User: The target is a PTS EIIA type-1 domain-containing protein from Bacillota.

Target sequence: MNFLDKLIHKDNHSILAVTHGKVLHIEKIPDHAFSNRLIGDGLAIEINSPHIYAPCTGTINSIASTRHAFTILLENGVEILVHIGLNTSKPNEHDFNYHVNVGDHITPDTHILTLSQQFLHSHQFKVITPIIILNSHEHPIKIMTTSSYTKKGKTLFTYK

Starting minibinder: MTLAERLIVAGKKFVEKIAAQDELSDSEKVKKILEFTEKLKEYDLTPAEIRKVTRMTFLFFLMPGLPAN

Co-folded model of the target and the binder:
Amino acid sequence: MNFLDKLIHKDNHSILAVTHGKVLHIEKIPDHAFSNRLIGDGLAIEINSPHIYAPCTGTINSIASTRHAFTILLENGVEILVHIGLNTSKPNEHDFNYHVNVGDHITPDTHILTLSQQFLHSHQFKVITPIIILNSHEHPIKIMTTSSYTKKGKTLFTYK
Amino acid sequence: MTLAERLIVAGKKFVEKIAAQDELSDSEKVKKILEFTEKLKEYDLTPAEIRKVTRMTFLFFLMPGLPAN
Repeated sequence: MNFLDKLIHKDNHSILAVTHGKVLHIEKIPDHAFSNRLIGDGLAIEINSPHIYAPCTGTINSIASTRHAFTILLENGVEILVHIGLNTSKPNEHDFNYHVNVGDHITPDTHILTLSQQFLHSHQFKVITPIIILNSHEHPIKIMTTSSYTKKGKTLFTYK
Repeated sequence: MTLAERLIVAGKKFVEKIAAQDELSDSEKVKKILEFTEKLKEYDLTPAEIRKVTRMTFLFFLMPGLPAN
């Protein structure tokens, strides 16, 4: 690993927005398991774009059988959950078009999945999407964004 | 398997049972899962193990099909 690679590796404690949208702080998420940090710490984006990109560099660890959520395992042991929507309602299999598989290495440039326009339209483009450090007790959030709106690739929060 | 690993498997089975009860609202299901996780204090687990079993139990609810390992 050369000097530039080492510098980039040292700075990978940032979790980035997966797409554009309104930022909701975790206490404002209208879901008890998320808002009380029972799953971990983070925030949500109210999605208004169909393209979901990776929030960090790591490996796809799991994809829900209903396809609405996935987890990423980072090399440093951090586990990230991206959960698209707050319901476990019966999704159409065509609503979550994945471009990656479990076990794939991914970076912030990686296009993880595309949401169908039907899905976005049926939710009136207000799809609340938590982005959570699952093991946040071991890796507490250091700095949280103060912006009310974010764009794909902007820092949402950093962690220790 | 360790005690924590056995309780993660038990948590998965409990969540699958609760999730199948269509008469329960999501809020009622979460409350039952919380009750399950409160009982973890009765076991010989470290605080870190209790956190892990609790987190995994809720993940099984949020991510159907997640393996227990």

How does the binder sit?

Expert: It docks through helix 3 and the loop that follows. Binder F58, L59 and L62 cover a hydrophobic patch made of target A33, F34, L38, I39 and L134, while binder M63 nestles among target S62, I63, A64, A69, F70, T71 and L81. Hydrogen bonds join binder R51 to target H137, binder R55 to the backbone of target L134, and the backbones of binder L62 and P64 to target H68 and S65, respectively. Every structure and binding outcome here is computed, not measured.

User: So if I introduce L62W into the binder, does binding go down?

Expert: Yes, predicted binding drops. Tryptophan keeps leucine's contacts with target F34, I39 and H68 and also reaches target D31 and H83. Elsewhere, binder D22 forms a salt bridge with target K90, but binder K29 comes near that same positive charge. The bulky ring may shift the docking unfavorably. The starting design remains the current lead.

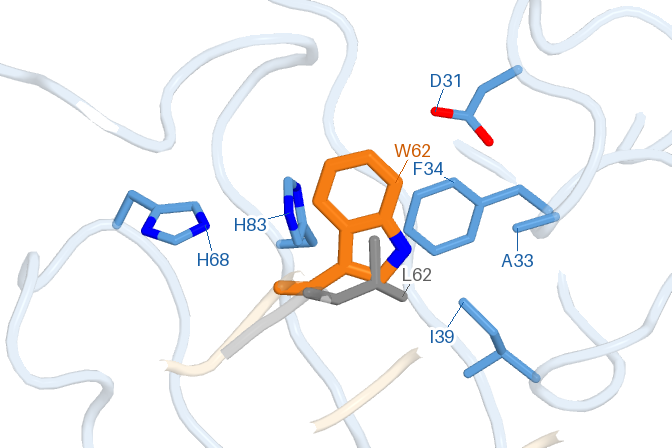
L62W near target F34, I39 and H83, with the old side chain gray, the new one orange and target residues blue. Throughout, dashed lines are the polar contacts of just the one model drawn; the text follows the consensus of the predictions, so the two can differ.

User: Is G65N a gain, a loss or neutral for binding?

Expert: A predicted loss. The loop glycine only grazes target S65, whereas asparagine rests against it and forms a hydrogen bond. Glycine's backbone freedom may be worth more to this loop than the added bond.

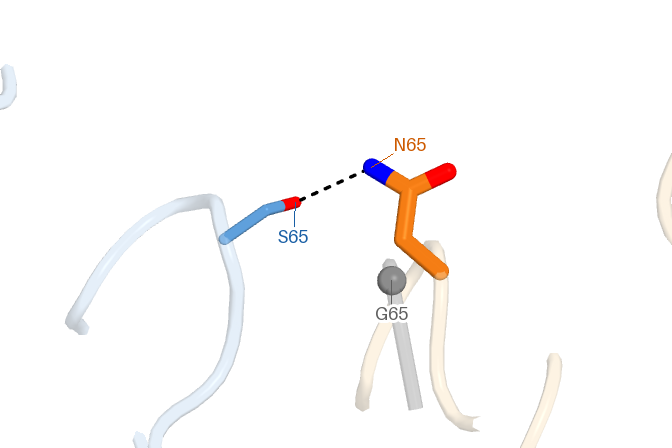
G65N beside target S65.

User: Evaluate M63Y: better binder, worse binder or equivalent?

Expert: A far worse binder, by prediction. Methionine fits the target pocket around A69, F70 and L81, but the tyrosine variant cannot be placed reliably. A rigid ring with a polar tip probably cannot follow methionine's flexible path.

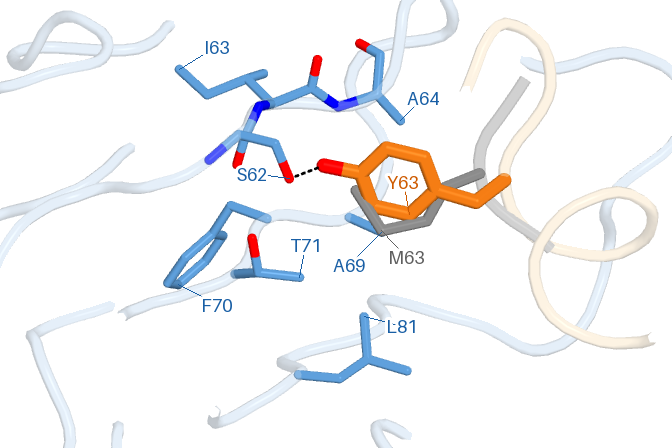
M63Y with target S62, A69, F70 and L81.

User: Quick question: does L66Q make it bind the target better?

Expert: No, it is predicted to bind worse. Either loop residue just brushes target S62, and the backbone of binder L62 even gains a hydrogen bond to target H83. The contacts don't explain the decline.

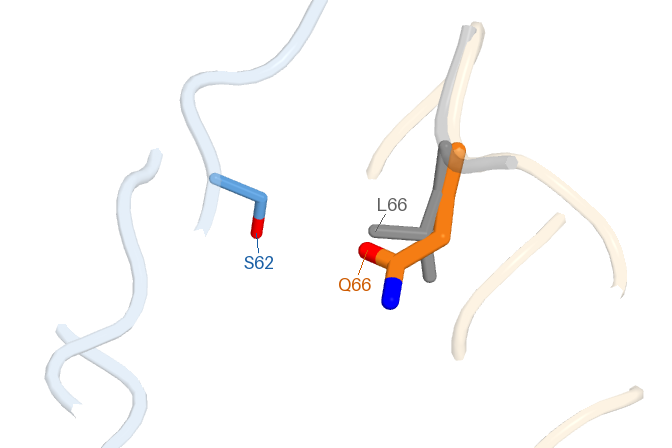
L66Q beside target S62.

User: Does binding fall with F61A?

Expert: No, predicted binding holds steady. Neither side chain at this helix 3 position touches the target consistently, which may be why the ring is dispensable here. Binder M63 loses contact with target L81. With no improvement, the mutation is not kept.

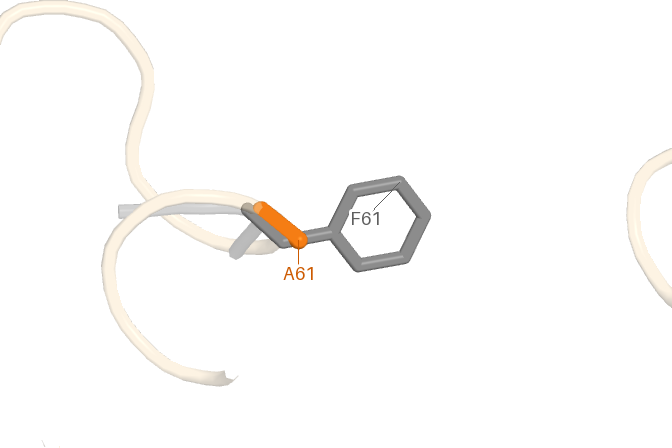
F61A, with no target residue near enough to show.

User: How would you label R55T: gain, loss or neutral?

Expert: Neutral, as modelled. From helix 3, arginine lies against target L134 and N135 and hydrogen-bonds to the former's backbone. Threonine merely skims target L38, I39 and L134, so arginine's contacts seem to add little overall. The current lead keeps R55.

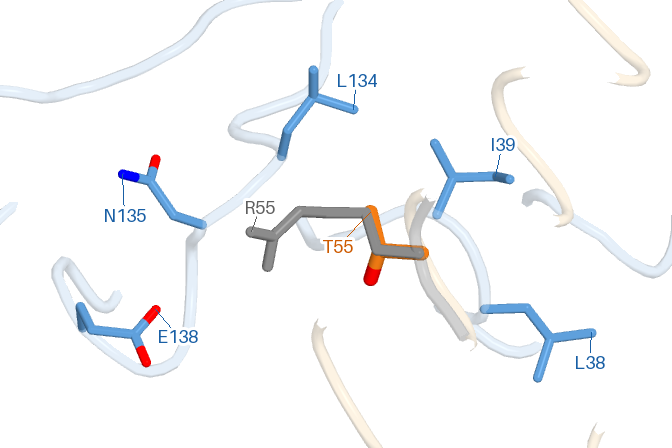
R55T with target L38, I39, L134 and N135.

User: Is L59F better, worse or equivalent?

Expert: Equivalent in the predictions. Phenylalanine on helix 3 keeps the contact with target L134 and picks up target T71, which binder M63 loses. Binder D26 also gains a hydrogen bond to target S89, and binder L66 settles against target S62. These shifts may cancel out, and L59 stays.

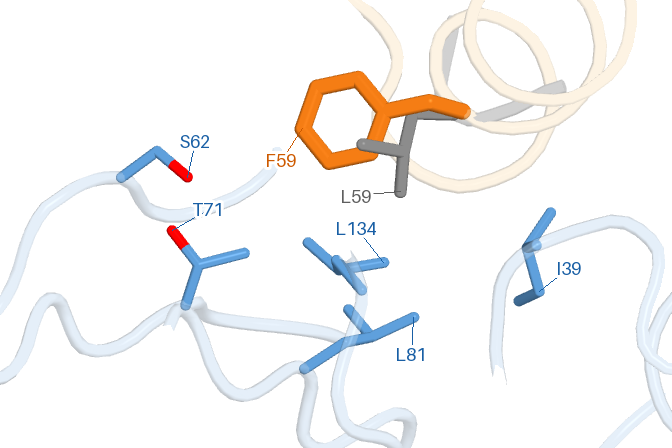
L59F with target T71, L81 and L134.

User: Does K31E improve binding?

Expert: Yes, predicted binding goes up, and this variant becomes the current lead. Neither lysine nor glutamate at this helix 2 position makes a lasting target contact, so direct contacts offer no explanation. Reversing the charge might improve longer-range electrostatics.

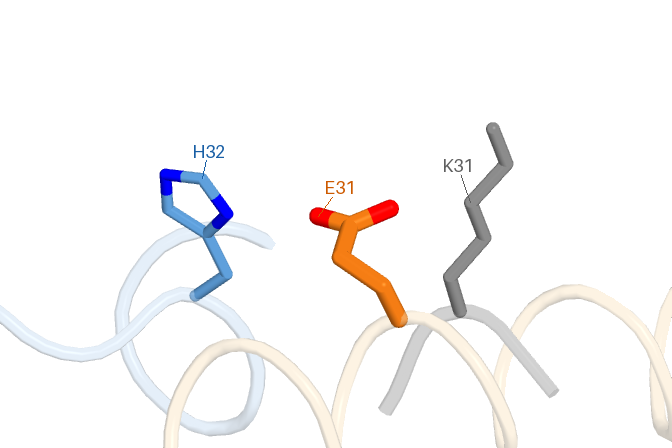
K31E near target H32.

User: If I add D22P to that, does binding go down?

Expert: Yes, it is predicted to drop. In the current lead, loop residue D22 forms a salt bridge with target K90, while proline makes no stable contact. The lost bridge need not be the cause, since proline also restricts the backbone and may distort the loop.

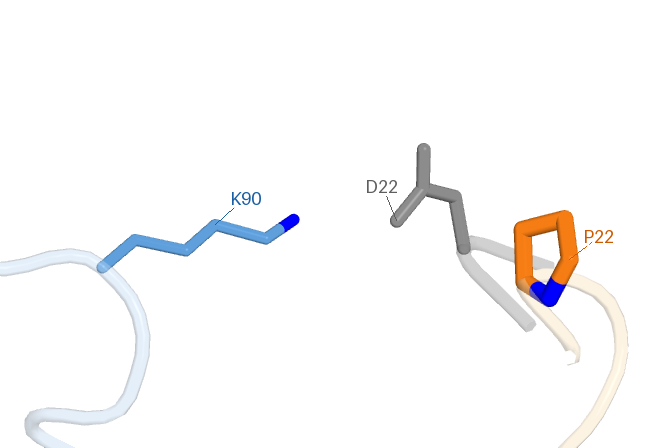
D22P near target K90.

User: Gain, loss or neutral for M63L?

Expert: A large predicted loss. Leucine still touches target A64, A69 and L81 but gives up target S62, I63, F70 and T71. Hydrophobicity alone appears insufficient: with tyrosine also faring badly, the pocket seems to need a long, slender, flexible chain.

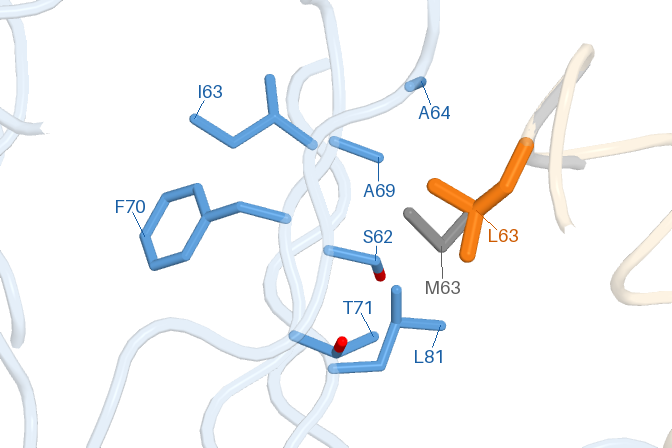
M63L among target S62, I63, A64, A69, F70, T71 and L81.

User: Evaluate L59R against the current lead.

Expert: It is predicted to be a much worse binder. Arginine preserves leucine's contact with target L134 and adds a salt bridge to target E79. Stripping water from a charged group beside the hydrophobic patch probably costs more than the bridge returns, a cost that phenylalanine avoids.

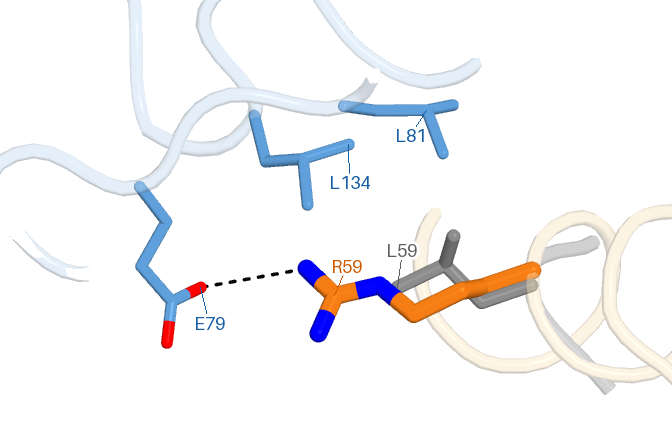
L59R with target E79, L81 and L134.

User: Does D26P make it bind better?

Expert: No, modelled binding is worse. Aspartate on helix 2 rests against target N87, which proline scarcely reaches. This polar target loop may prefer a polar neighbor, or proline may alter how the helix sits.

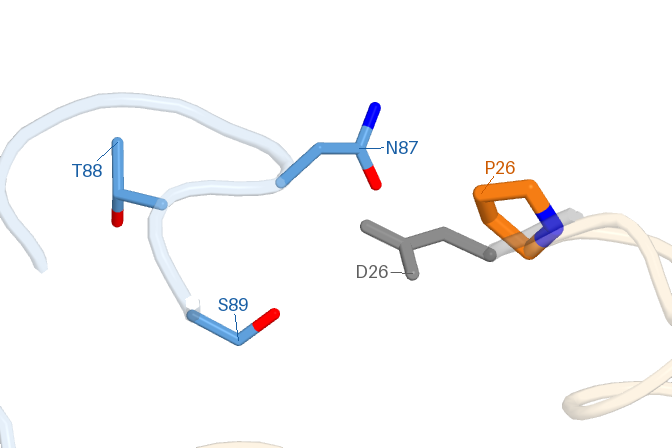
D26P with target N87, T88 and S89.

User: And with D22E, does binding drop?

Expert: No, it is expected to stay about level, and D22 is retained. Glutamate keeps the charge but loses the salt bridge to target K90. That suggests the bridge is dispensable and that proline's penalty here comes from the backbone.

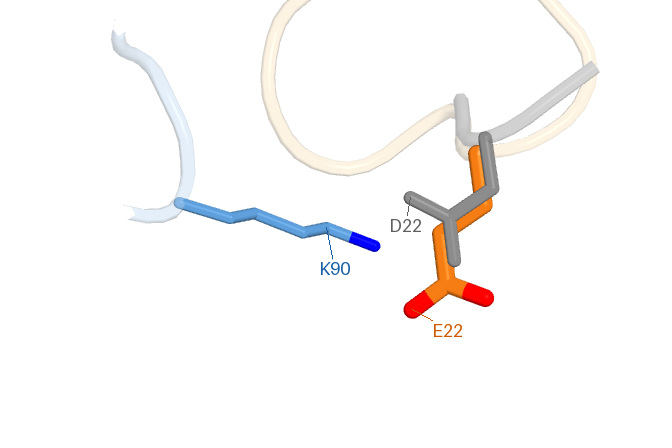
D22E near target K90.

User: Label L34I as gain, loss or neutral.

Expert: A predicted gain, making K31E/L34I the current lead. Both isomers lean from helix 2 onto target L38. With isoleucine, binder T54 also meets that leucine, and binder E31 hydrogen-bonds to target H32. Branching nearer the backbone may seat helices 2 and 3 more snugly around this spot.

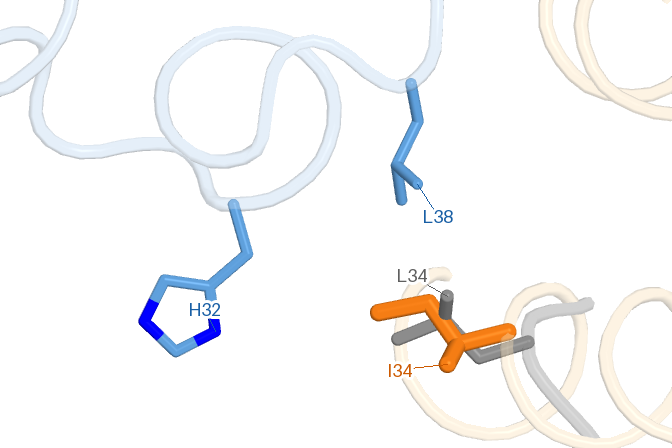
L34I with target H32 and L38.

User: Does R55P give a better, worse or equivalent binder?

Expert: A far worse one, as computed. Arginine in the current lead touches target I39 and L134 and bonds to the latter's backbone, while the proline variant has no dependable docking. Since threonine is tolerated here, the likely cause is proline disrupting helix 3.

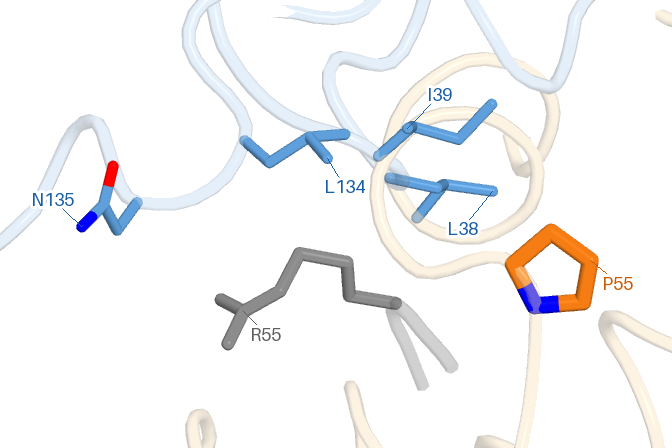
R55P overlaid on the earlier design's pose, with target L38, I39, L134 and N135.

User: Does L62S help binding?

Expert: No, predicted binding is much worse. Serine keeps the backbone hydrogen bond to target H68 but loses leucine's packing against target F34, I39 and H83. Binder T54 also leaves target L38, although binder L59 gains target L81. A small polar residue probably leaves the patch underfilled, where tryptophan may crowd it.

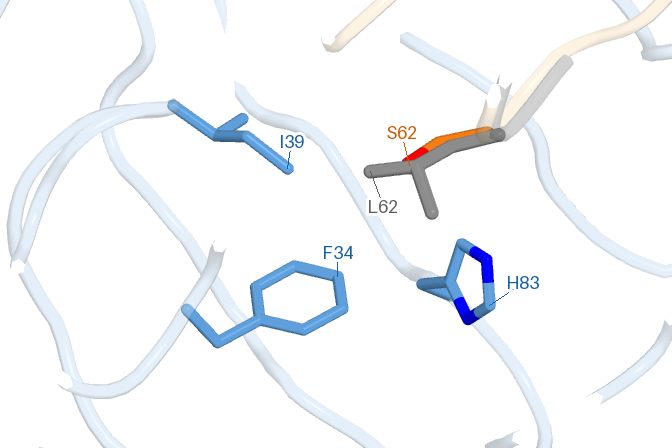
L62S with target F34, I39 and H83.

User: If I introduce L66K, does binding weaken?

Expert: Yes, it falls in the predictions. Leucine hardly meets target S62, while lysine forms a salt bridge with target E79. Binder D26 also gains contact with target S89 and a hydrogen bond to its backbone. These additions don't account for the loss, though glutamine's similar result hints that this loop position prefers a nonpolar residue.

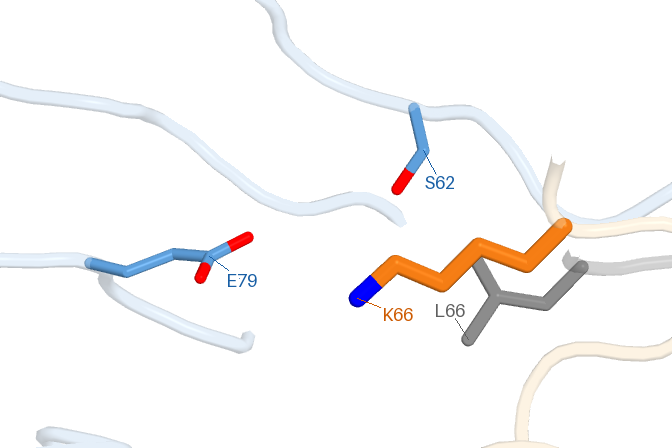
L66K with target S62 and E79.

User: Which label fits F58L: gain, loss or neutral?

Expert: A computed gain, so K31E/L34I/F58L is the current lead. Leucine on helix 3 covers the same target residues as phenylalanine: A33, L38 and I39. Meanwhile, binder D26 gains hydrogen bonds to the backbones of target T88 and S89, and binder E31 presses against target H32. The smaller side chain may let helix 2 settle closer.

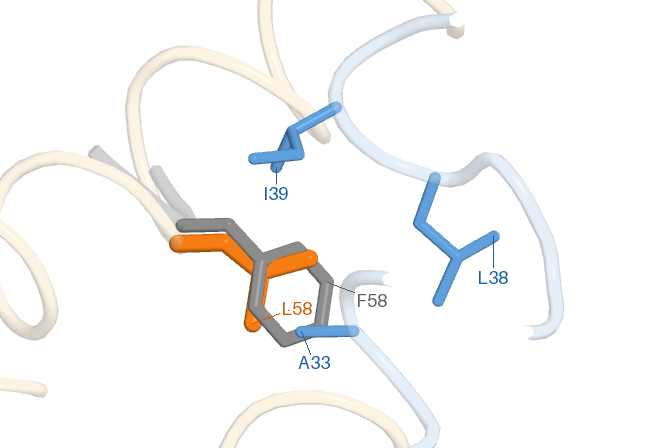
F58L with target A33, L38 and I39.

User: Evaluate L58P: better, worse or equivalent?

Expert: Far worse, by prediction. Leucine sits on target A33, L38 and I39, but no trustworthy arrangement emerges with proline. Lacking the amide hydrogen needed for helical bonding, proline probably distorts helix 3 in the middle of the interface.

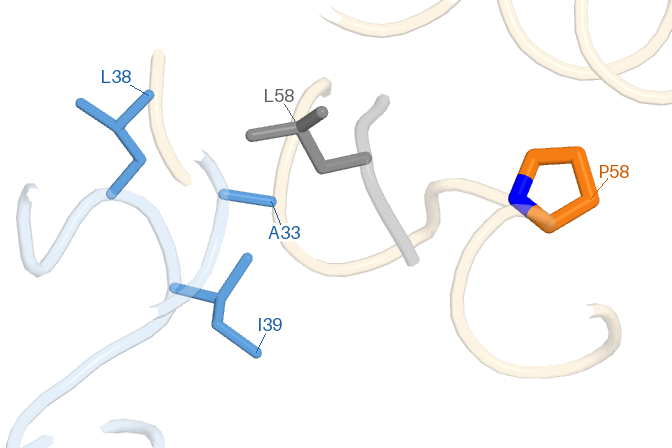
L58P overlaid on the earlier design's pose, with target A33, L38 and I39.

User: Which design is best overall?

Expert: K31E/L34I/F58L, which is predicted to bind far better than the start and has a confidently modelled interface.

Its sequence: MTLAERLIVAGKKFVEKIAAQDELSDSEKVEKIIEFTEKLKEYDLTPAEIRKVTRMTLLFFLMPGLPAN

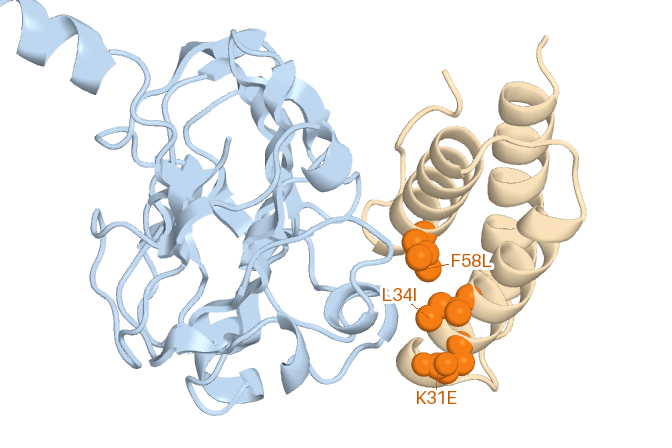
The final complex, with the target pale blue, the binder pale orange and the K31E/L34I/F58L side chains as orange spheres.

User: What does this target want from a binder?

Expert: The predictions favor closely sized hydrophobic side chains: methionine at binder position 63 for the pocket, leucines at 58 and 62 for the patch around target I39, and isoleucine at 34 against target L38. Binder position 59 accepts leucine or phenylalanine.

Around that core, they favor binder E31 facing target H32 and binder D26 facing the target's N87 to S89 loop, with G65 and L66 kept in the binder's own loop. Binder R51 and P64 retain their hydrogen bonds, though no trial tests them, while R55T, F61A and D22E are tolerated.

They disfavor proline at binder positions 22, 26 and especially 55 and 58, as well as arginine at 59, tryptophan or serine at 62, and leucine or tyrosine at 63. An added hydrogen bond or salt bridge does not by itself mean better predicted binding.